# Swapping residues in an antibody against a B box-type domain-containing protein

Our target is a B box-type domain-containing protein, possibly just one domain of it: MIKEEKRTQQISVYHRHCDVCDKEIPKGMLCSRAVCEICGIDLCESCIGFEVNTSGDYREVYCKSCWDIGEQYRPAIHLLESSIDKLYEKWHKECKENNEDEKS

We start from this antibody Fv, with each chain numbered sequentially: VH: QVQLKQSGAELMKPGASVKISCKATGYSFTSNIFEWVKQRPGHGLEWIGEIDPSNGYTNYNEKFKGKATLTADTSSNTAYMQLSSLTSEDSAVYYCARIKRARLFRGESYIIAFWGQGTSVTVSS VL: DIQLTQSPASLSASVGETVTITCRASGNVSYYLAWYQQKQGKSPQLLVYNADVLEDGVPSRFSGSGSGTQYSLKINSLQPEDFGNYYCQHDLRYPRTFGGGTKLELK

In silico complex, binder last:
């Protein structure tokens, strides 16, 4: 005699909500999570203050509050980053000019 | 110094298709991504899209989806743009370009830096 | 989409004058802005990127400035070769967009 046994299992279902506007953030294979890089809050697309793509499908996002606080620092950060780039460009250009001169 | 050479001017009839080539030569420190830009008199510059020849990945301006098709041949370092179902609205100069990368705020900016000479496409009835 | 509005649309000036062209973005582009020069019958040429970084080989009389939604290109002591069209362009997010252009003419 085969007898049936029924079991009930509780499964946690998690819903991500925007920490700024409290709207539910959609789930899906193509949806990417948006979390502020500084304060760690969850963001919907409309509440992202700033985003930058760093490689492929990865992005860095910032909430508006954290981004706005950074305004006083951004000119100096930008100057330093562009100075690093200019040094690399100068180094590489001098190497290429030297190699071209030696070949001739 | 990256140089971009585009194929020559095209005179086309409405409804036809045209394929423009863009060959990159020379030394580059920057990305291999090819950019495409449209310029009509009186309409300024419009970004069409881009292609990474290393993996074939593309991004299109929504305005040009279905109109433009970007392809690339990594072995010859040549990018192609095909324009389909030509109309008078497609008469323009088309530029290919290459980007350079620069640091900006822990990431990179992707600057359109090296331009081809342009390809004139004229669509007449 | 981020839209860029350039002003003025055209500008007449004499050799030796200093001019300023502005570019207003519909959203914060956070220094992701470039300036291009295009002379009659030629391809655009990069002048300034990342708002204020001068491209190699561009004369120092050109300078960029701005932040947020408002950016400017300044040309000190205009030279005869500076007349032509100028465009701003952002690369913050897709799609990349250009300003409507500014035609700089000899007075």
């Amino acid at each position: 005699m085969i007898k049936e046994e029924k079991r009930t299992q509780q499964i946690s279902v998690y819903h991500r909500h925007c920490d700024v506007c409290d709207k539910e953030i959609p789930k899906g294979m193509l949806c990417s999570r948006a979390v502020c890089e500084i304060c760690g809050i969850d963001l919907c697309e409309s509440c992202i203050g700033f985003e930058v793509n760093t490689s492929g499908d990865y992005r860095e996002v910032y909430c508006k509050s954290c981004w706005d606080i950074g305004e006083q620092y951004r000119p100096a950060i930008h100057l330093l980053e562009s100075s690093i780039d200019k040094l690399y460009e100068k180094w590489h250009k001098e190497c290429k000019e030297n190699n071209e001169d030696e070949k001739s | 110094q990256v140089q971009l050479k585009q194929s020559g001017a095209e005179l086309m009839k409405p409804g036809a298709s045209v394929k423009i080539s863009c060959k990159a030569t020379g030394y580059s420190f920057t990305s291999n991504i090819f950019e495409w830009v449209k310029q009509r008199p009186g309409h300024g510059l419009e970004w069409i899209g881009e292609i990474d020849p290393s993996n074939g990945y593309t991004n299109y301006n929504e305005k040009f989806k279905g109109k433009a098709t970007l392809t690339a041949d990594t072995s010859s370092n040549t990018a192609y743009m095909q324009l389909s179902s030509l109309t008078s609205e497609d008469s323009a100069v088309y530029y290919c370009a290459r980007i350079k990368r620069a640091r900006l705020f822990r990431g990179e900016s992707y600057i359109i830096a090296f331009w081809g000479q342009g390809t004139s496409v004229t669509v007449s009835s | 989409d981020i839209q860029l509005t350039q002003s003025p649309a055209s500008l007449s000036a004499s050799v030796g004058e200093t001019v300023t062209i502005t570019c207003r973005a519909s959203g914060n582009v956070s220094y992701y802005l470039a300036w291009y020069q295009q002379k009659q019958g030629k391809s655009p040429q990069l002048l300034v990127y990342n708002a204020d970084v001068l491209e190699d080989g561009v004369p120092s009389r050109f300078s960029g400035s701005g932040s947020g939604t408002q950016y400017s290109l300044k040309i000190n002591s205009l030279q005869p070769e500076d007349f032509g069209n100028y465009y701003c362009q952002h690369d913050l997010r897709y799609p990349r967009t250009f300003g409507g252009g500014t035609k700089l003419e000899l007075k």

Every structure and outcome here reflects how a computer model sees the interface, and none comes from an experiment.

## Step 1: heavy F29W, light V53L and light L54F

We begin with three swaps at once, and the design ranks worse. In the starting design, heavy F29 only grazes target H92 and K96, light V53 brushes target H78, S82 and K86, and light L54 makes a backbone hydrogen bond with K86. All three side chains grow, so crowding is plausible, but the variant cannot be placed reliably and we cannot single one out. The start remains our baseline.

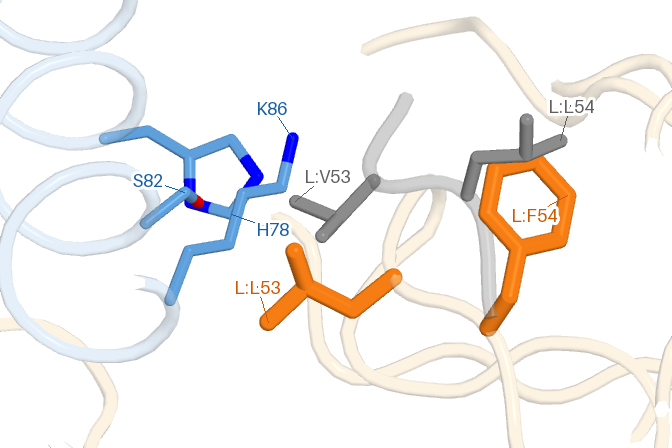
Light V53L and L54F beside target H78, S82 and K86, with old side chains in gray, new ones in orange and target residues in blue. Here and below, any dashes link polar atoms that lie close in one sampled model; the discussion ignores those that don't recur across predictions.

## Step 2: heavy L104I and heavy F105A

This pair is predicted to destabilize the complex. Both sit in CDR-H3, where L104 rests against target H78, and F105 lies against W67, R74 and H78 while making a backbone hydrogen bond with E81. Alanine removes that aromatic ring, and isoleucine moves a branch closer to the backbone. Either could loosen the fit, and the binding mode becomes uncertain. We keep neither.

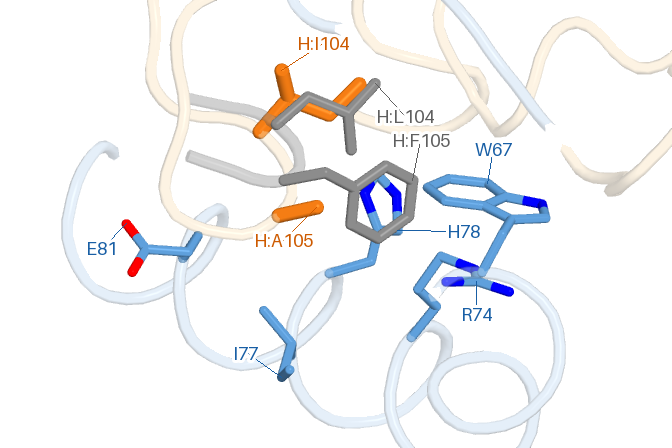
Heavy F105A and L104I with target W67, R74, I77, H78 and E81.

## Step 3: heavy G107R and light Y94F

With these swaps, the modelled interface improves. Heavy G107 hardly reached target V52 and T54, whereas arginine extends a positive charge to target E60 and forms a salt bridge. Light 94 has no consistent contact as either residue.

Around them, light N28 meets target F50, light S30 meets W67, and light R93 hydrogen-bonds to the E51 backbone, although light Y32 leaves F50. The salt bridge is an appealing explanation, but the swaps arrive together. Both enter the baseline.

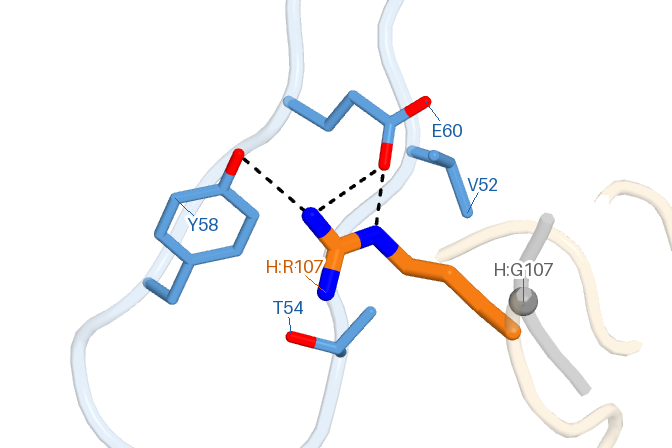
Heavy G107R with target V52, T54, Y58 and E60.

## Step 4: light L92V

Here we change one residue in CDR-L3, and predicted affinity rises. Like leucine, valine nestles against target F50 and V52, but now its backbone also hydrogen-bonds to that of target N53. Next door, light R93 settles against target E51. My reading is that the shorter side chain lets the loop approach the target's strand while keeping its hydrophobic contact. We carry V92 forward.

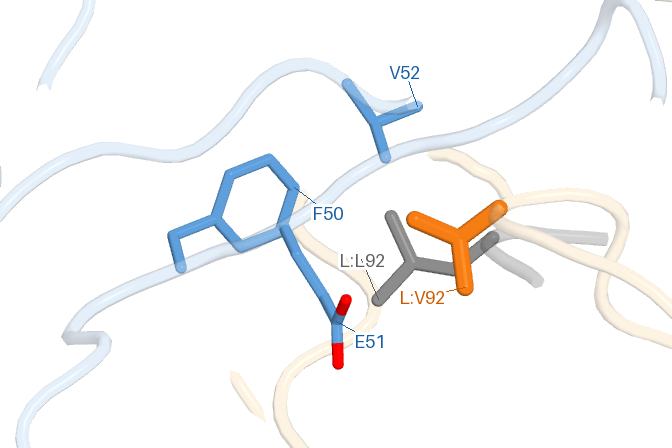
Light L92V with target F50, E51 and V52.

## Step 5: heavy F105E, light Y32T and light R93S

This trio ranks far worse. Look at what the old residues were doing. Heavy F105 lay against target R74 and H78, light Y32 covered V52 and T54, and light R93 held E51 through a salt bridge and a backbone hydrogen bond.

We lose two rings and a positive charge, and may be putting an acid near target E81. No dependable structure emerges to apportion the damage, so the baseline stands.

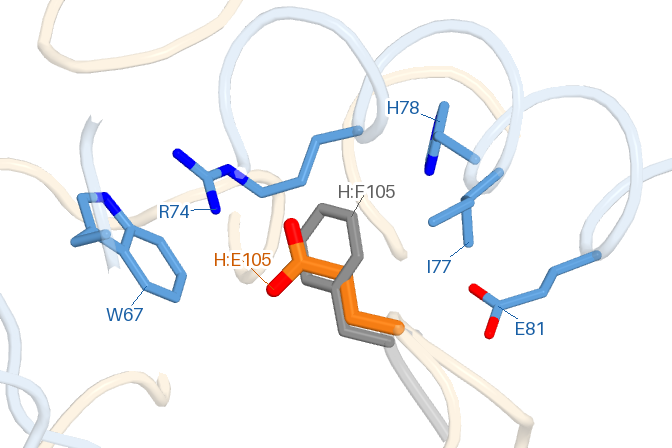
Heavy F105E with target W67, R74, I77, H78 and E81.

## Step 6: heavy L104K and light R93T

Predicted affinity falls sharply with this pair. Lysine brings a charge to the spot where heavy L104 offered target H78 a nonpolar surface. Threonine lacks both the reach and the charge with which light R93 paired with target E51. Either could matter, and the model no longer settles on how the proteins meet. We discard both.

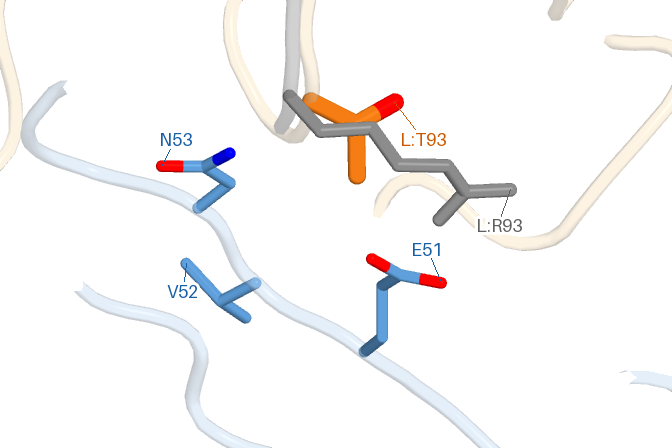
Light R93T with target E51, V52 and N53.

## Step 7: heavy L104Y and light D52E

Now the modelled interface deteriorates badly. Both original residues engage target H78: heavy L104 leans on it, and light D52 hydrogen-bonds to it. Tyrosine adds bulk, and glutamate keeps the charge but holds it farther out. Perhaps the space around this histidine is tight, though we have no trustworthy structure to check. The baseline is unchanged.

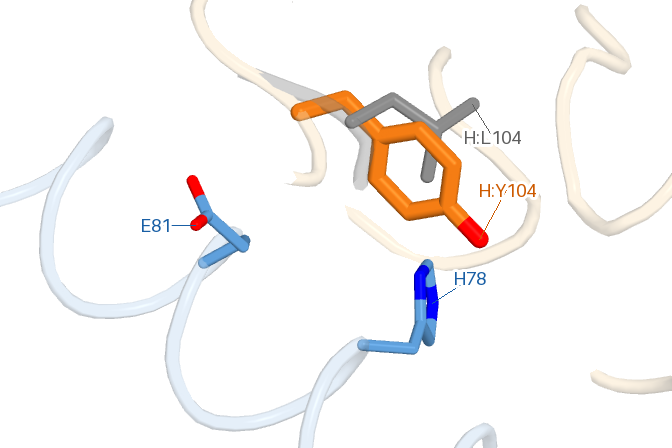
Heavy L104Y with target H78 and E81.

## Step 8: light Y31H and light V92A

These two are expected to reduce affinity greatly. Light Y31 also lay against target H78, and histidine offers a smaller, more polar ring. Alanine strips away the methyl groups that light V92 presented to target F50 and V52. The placement becomes unreliable, possibly because both patches lose cover together. Neither swap stays.

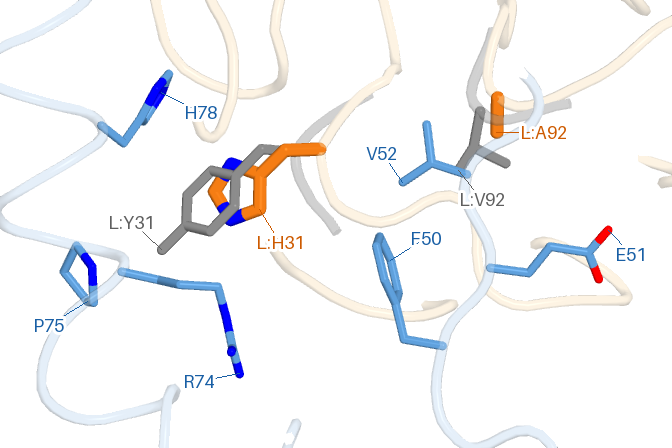
Light V92A and Y31H with target F50, E51, V52, R74, P75 and H78.

## Step 9: light V29T and light N50T

The two threonines are predicted to stabilize the complex. Yet light 29 still only skims target F50, and light 50 keeps its backbone hydrogen bond with target H78. The one addition is elsewhere, as heavy F105 comes against target I77. The contacts don't really explain this gain. We adopt both swaps as the new baseline.

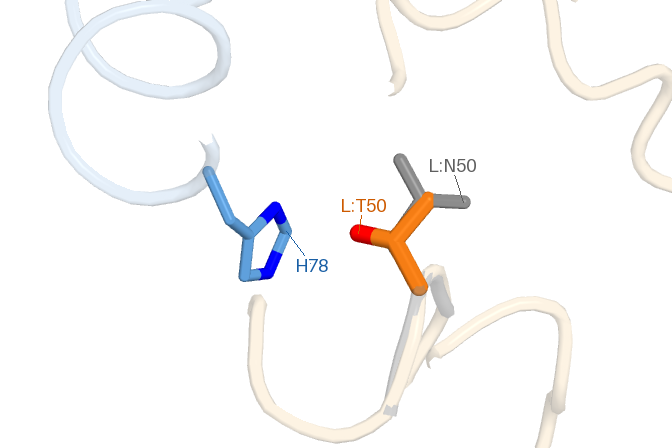
Light N50T with target H78.

## Step 10: light N28L and light T50K

This design ranks much worse. Lysine at light 50 keeps the H78 bond and adds a salt bridge with target D85, but the whole antibody shifts. Light 28 leaves target F50 for D68 and E71, awkward acidic company for a leucine.

Light S30 gains hydrogen bonds to target W67 and E71, and light Y31 reaches R74. Meanwhile, heavy R103 loses its packing with target E81 and I84, and heavy Y27 loses K96. The new contacts apparently cannot pay for the displaced ones, and we keep the baseline.

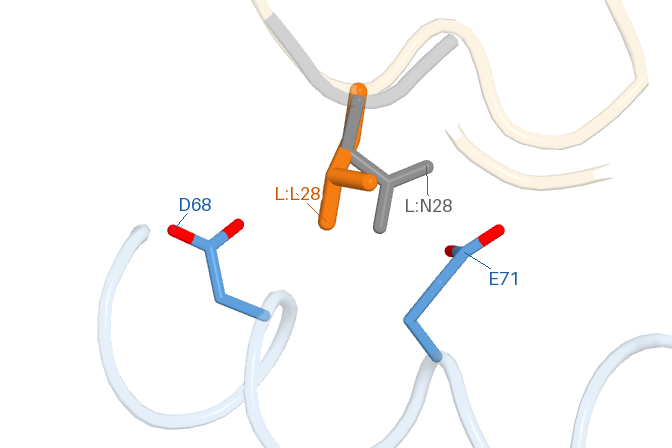
Light N28L with target D68 and E71, with the old binder overlaid on the new pose.

## Step 11: light Y31G and light Y32S

Together, these are predicted to destabilize the complex severely. The neighbouring CDR-L1 tyrosines served different surfaces, with Y31 on target H78 and Y32 on V52 and T54. Glycine and serine cannot fill the space of those rings, and glycine may also make the loop floppier. The model finds no convincing arrangement, so the tyrosines stay.

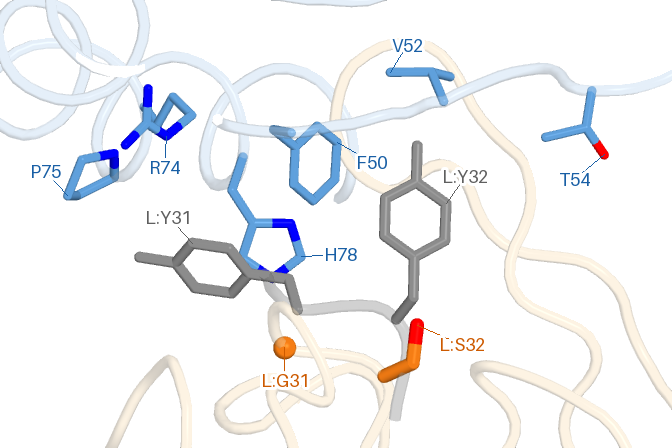
Light Y32S and Y31G with target F50, V52, T54, R74, P75 and H78.

## Step 12: light T29I

This single swap leaves predicted affinity about level. Isoleucine, like threonine and valine before it, makes only glancing contact with target F50. That suggests a position indifferent to polarity among these branched residues. We retain T29.

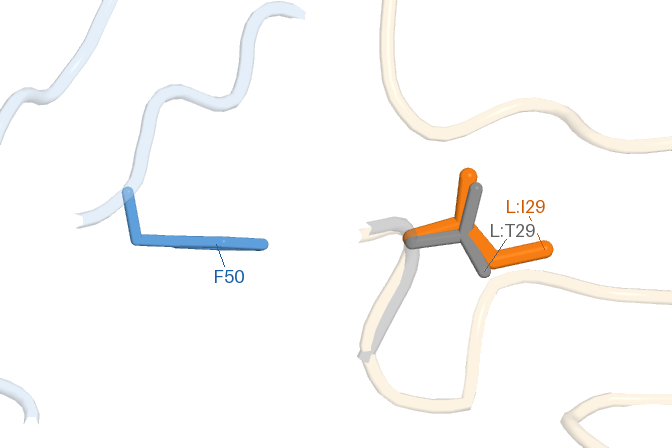
Light T29I with target F50.

## Step 13: heavy Y57K, heavy E108D and light Y32F

The combination ranks about the same as the baseline. Heavy Y57 scarcely met target S55 and G56, while lysine forms a salt bridge with target D57. Heavy 108 keeps its backbone hydrogen bond with target T54, and light F32 adds target F50 to its contacts with V52 and T54.

Heavy R107 also gains a hydrogen bond to target Y62. However, heavy R103 loses target I84 and its salt bridge with D85, and light F94 leaves T54. Gains and losses seem to cancel, and we keep none of these swaps.

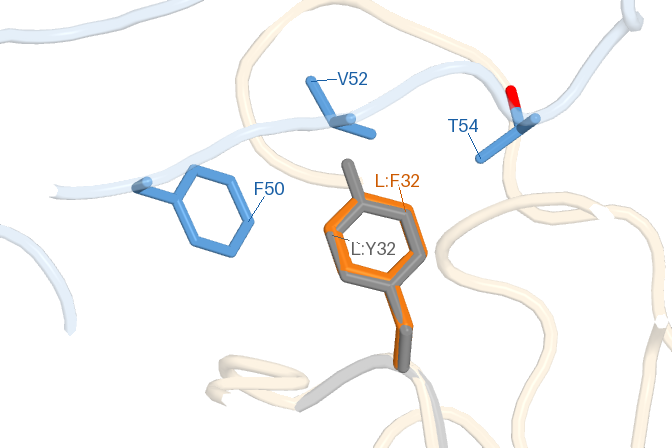
Light Y32F with target F50, V52 and T54.

## Step 14: heavy F29Y, heavy Y57K and light D91H

Here the modelled interface holds roughly steady. Heavy 29 goes from no lasting contact to resting on target H92. Heavy K57 again pairs with target D57, and also hydrogen-bonds to the S55 backbone. Light 91 remains at the fringe of target T54.

Once more, heavy R107 gains target Y62 while heavy R103 lets go of I84 and D85. Both K57 variants show this exchange, so reaching the target's loop may cost contact with its helix. The baseline stays.

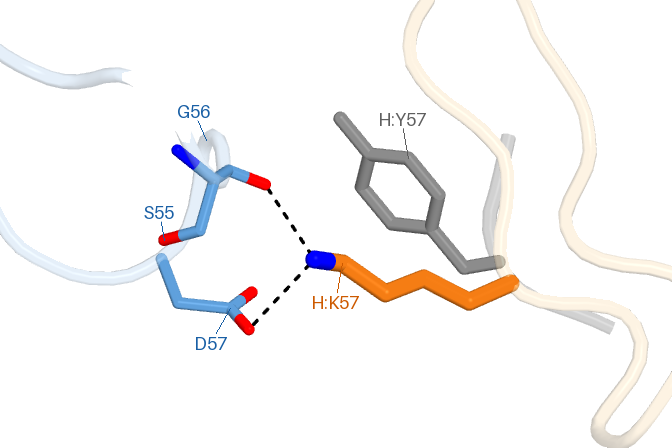
Heavy Y57K with target S55, G56 and D57.

## Step 15: light N28T

Predicted affinity is essentially unchanged by this swap. Threonine sits against target F50 just as asparagine did, so either small polar side chain seems adequate. We stay with N28.

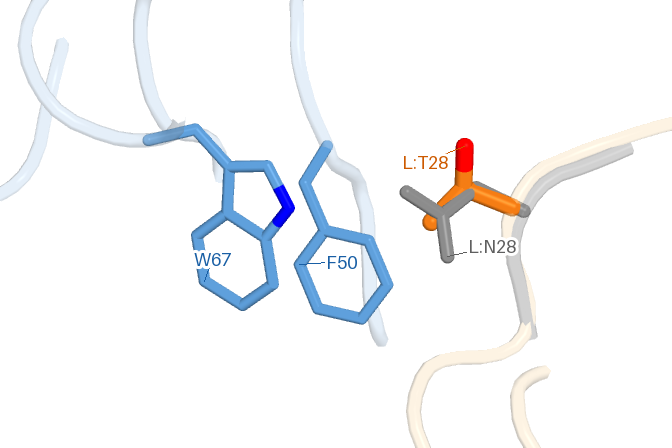
Light N28T with target F50 and W67.

## Step 16: heavy R106G, light S30D and light D91N

These swaps are expected to enhance affinity. Light D30 keeps serine's contacts with target F50 and W67, and its carboxylate adds a hydrogen bond to W67 and a salt bridge with R74. Heavy 106 keeps its backbone hydrogen bond with target E81 even as glycine, and light 91 still only brushes target T54.

Heavy R107 gains the bond to target Y62 and gives up packing against E60, though their salt bridge survives. Heavy F105 loses target I77. D30 offers the clearest chemical rationale, but it is never tested alone. We keep all three.

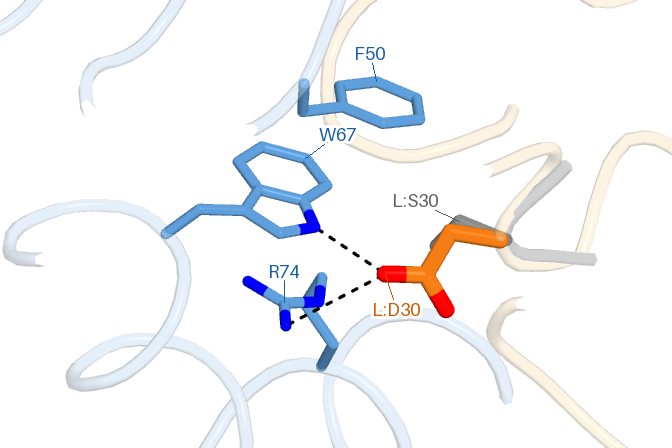
Light S30D with target F50, W67 and R74.

## The resulting design

That gives us our best design, which ranks far better than the start and has a confidently predicted interface. It carries heavy R106G and G107R, with light V29T, S30D, N50T, D91N, L92V and Y94F.

Here is its sequence: VH: QVQLKQSGAELMKPGASVKISCKATGYSFTSNIFEWVKQRPGHGLEWIGEIDPSNGYTNYNEKFKGKATLTADTSSNTAYMQLSSLTSEDSAVYYCARIKRARLFGRESYIIAFWGQGTSVTVSS VL: DIQLTQSPASLSASVGETVTITCRASGNTDYYLAWYQQKQGKSPQLLVYTADVLEDGVPSRFSGSGSGTQYSLKINSLQPEDFGNYYCQHNVRFPRTFGGGTKLELK

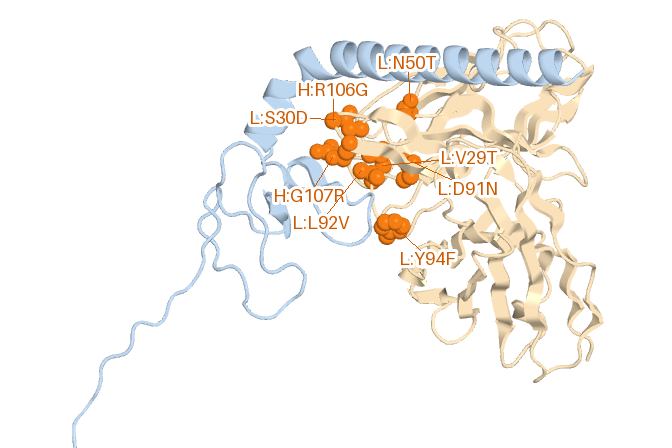
The whole final complex, with the target in pale blue, the binder in pale orange and side chains that differ from the start as orange spheres.

## What this target wants

So what do the predictions favor? First, compact hydrophobic cover for target F50 and V52. Valine at light 92 supplies it along with a backbone bond to target N53, and is the only improvement isolated by a single swap. An aromatic ring at light 32 covers the same patch.

Second, they favor close-fitting company for target H78: leucine at heavy 104, tyrosine at light 31 and aspartate at light 52, with phenylalanine at heavy 105 nearby on target R74.

Third, they favor matched charges. Heavy K100, R103 and R107 pair with target E89, D85 and E60, respectively. Light R93 engages target E51, while light D30 and D56 pair with target R74 and K86.

The predictions argue against stripping away the aromatic rings, shortening light R93 or disturbing the residues around target H78, though that evidence comes from combined swaps. And be wary of judging a new salt bridge on its own, because in these models it helps little when established contacts are lost along the way.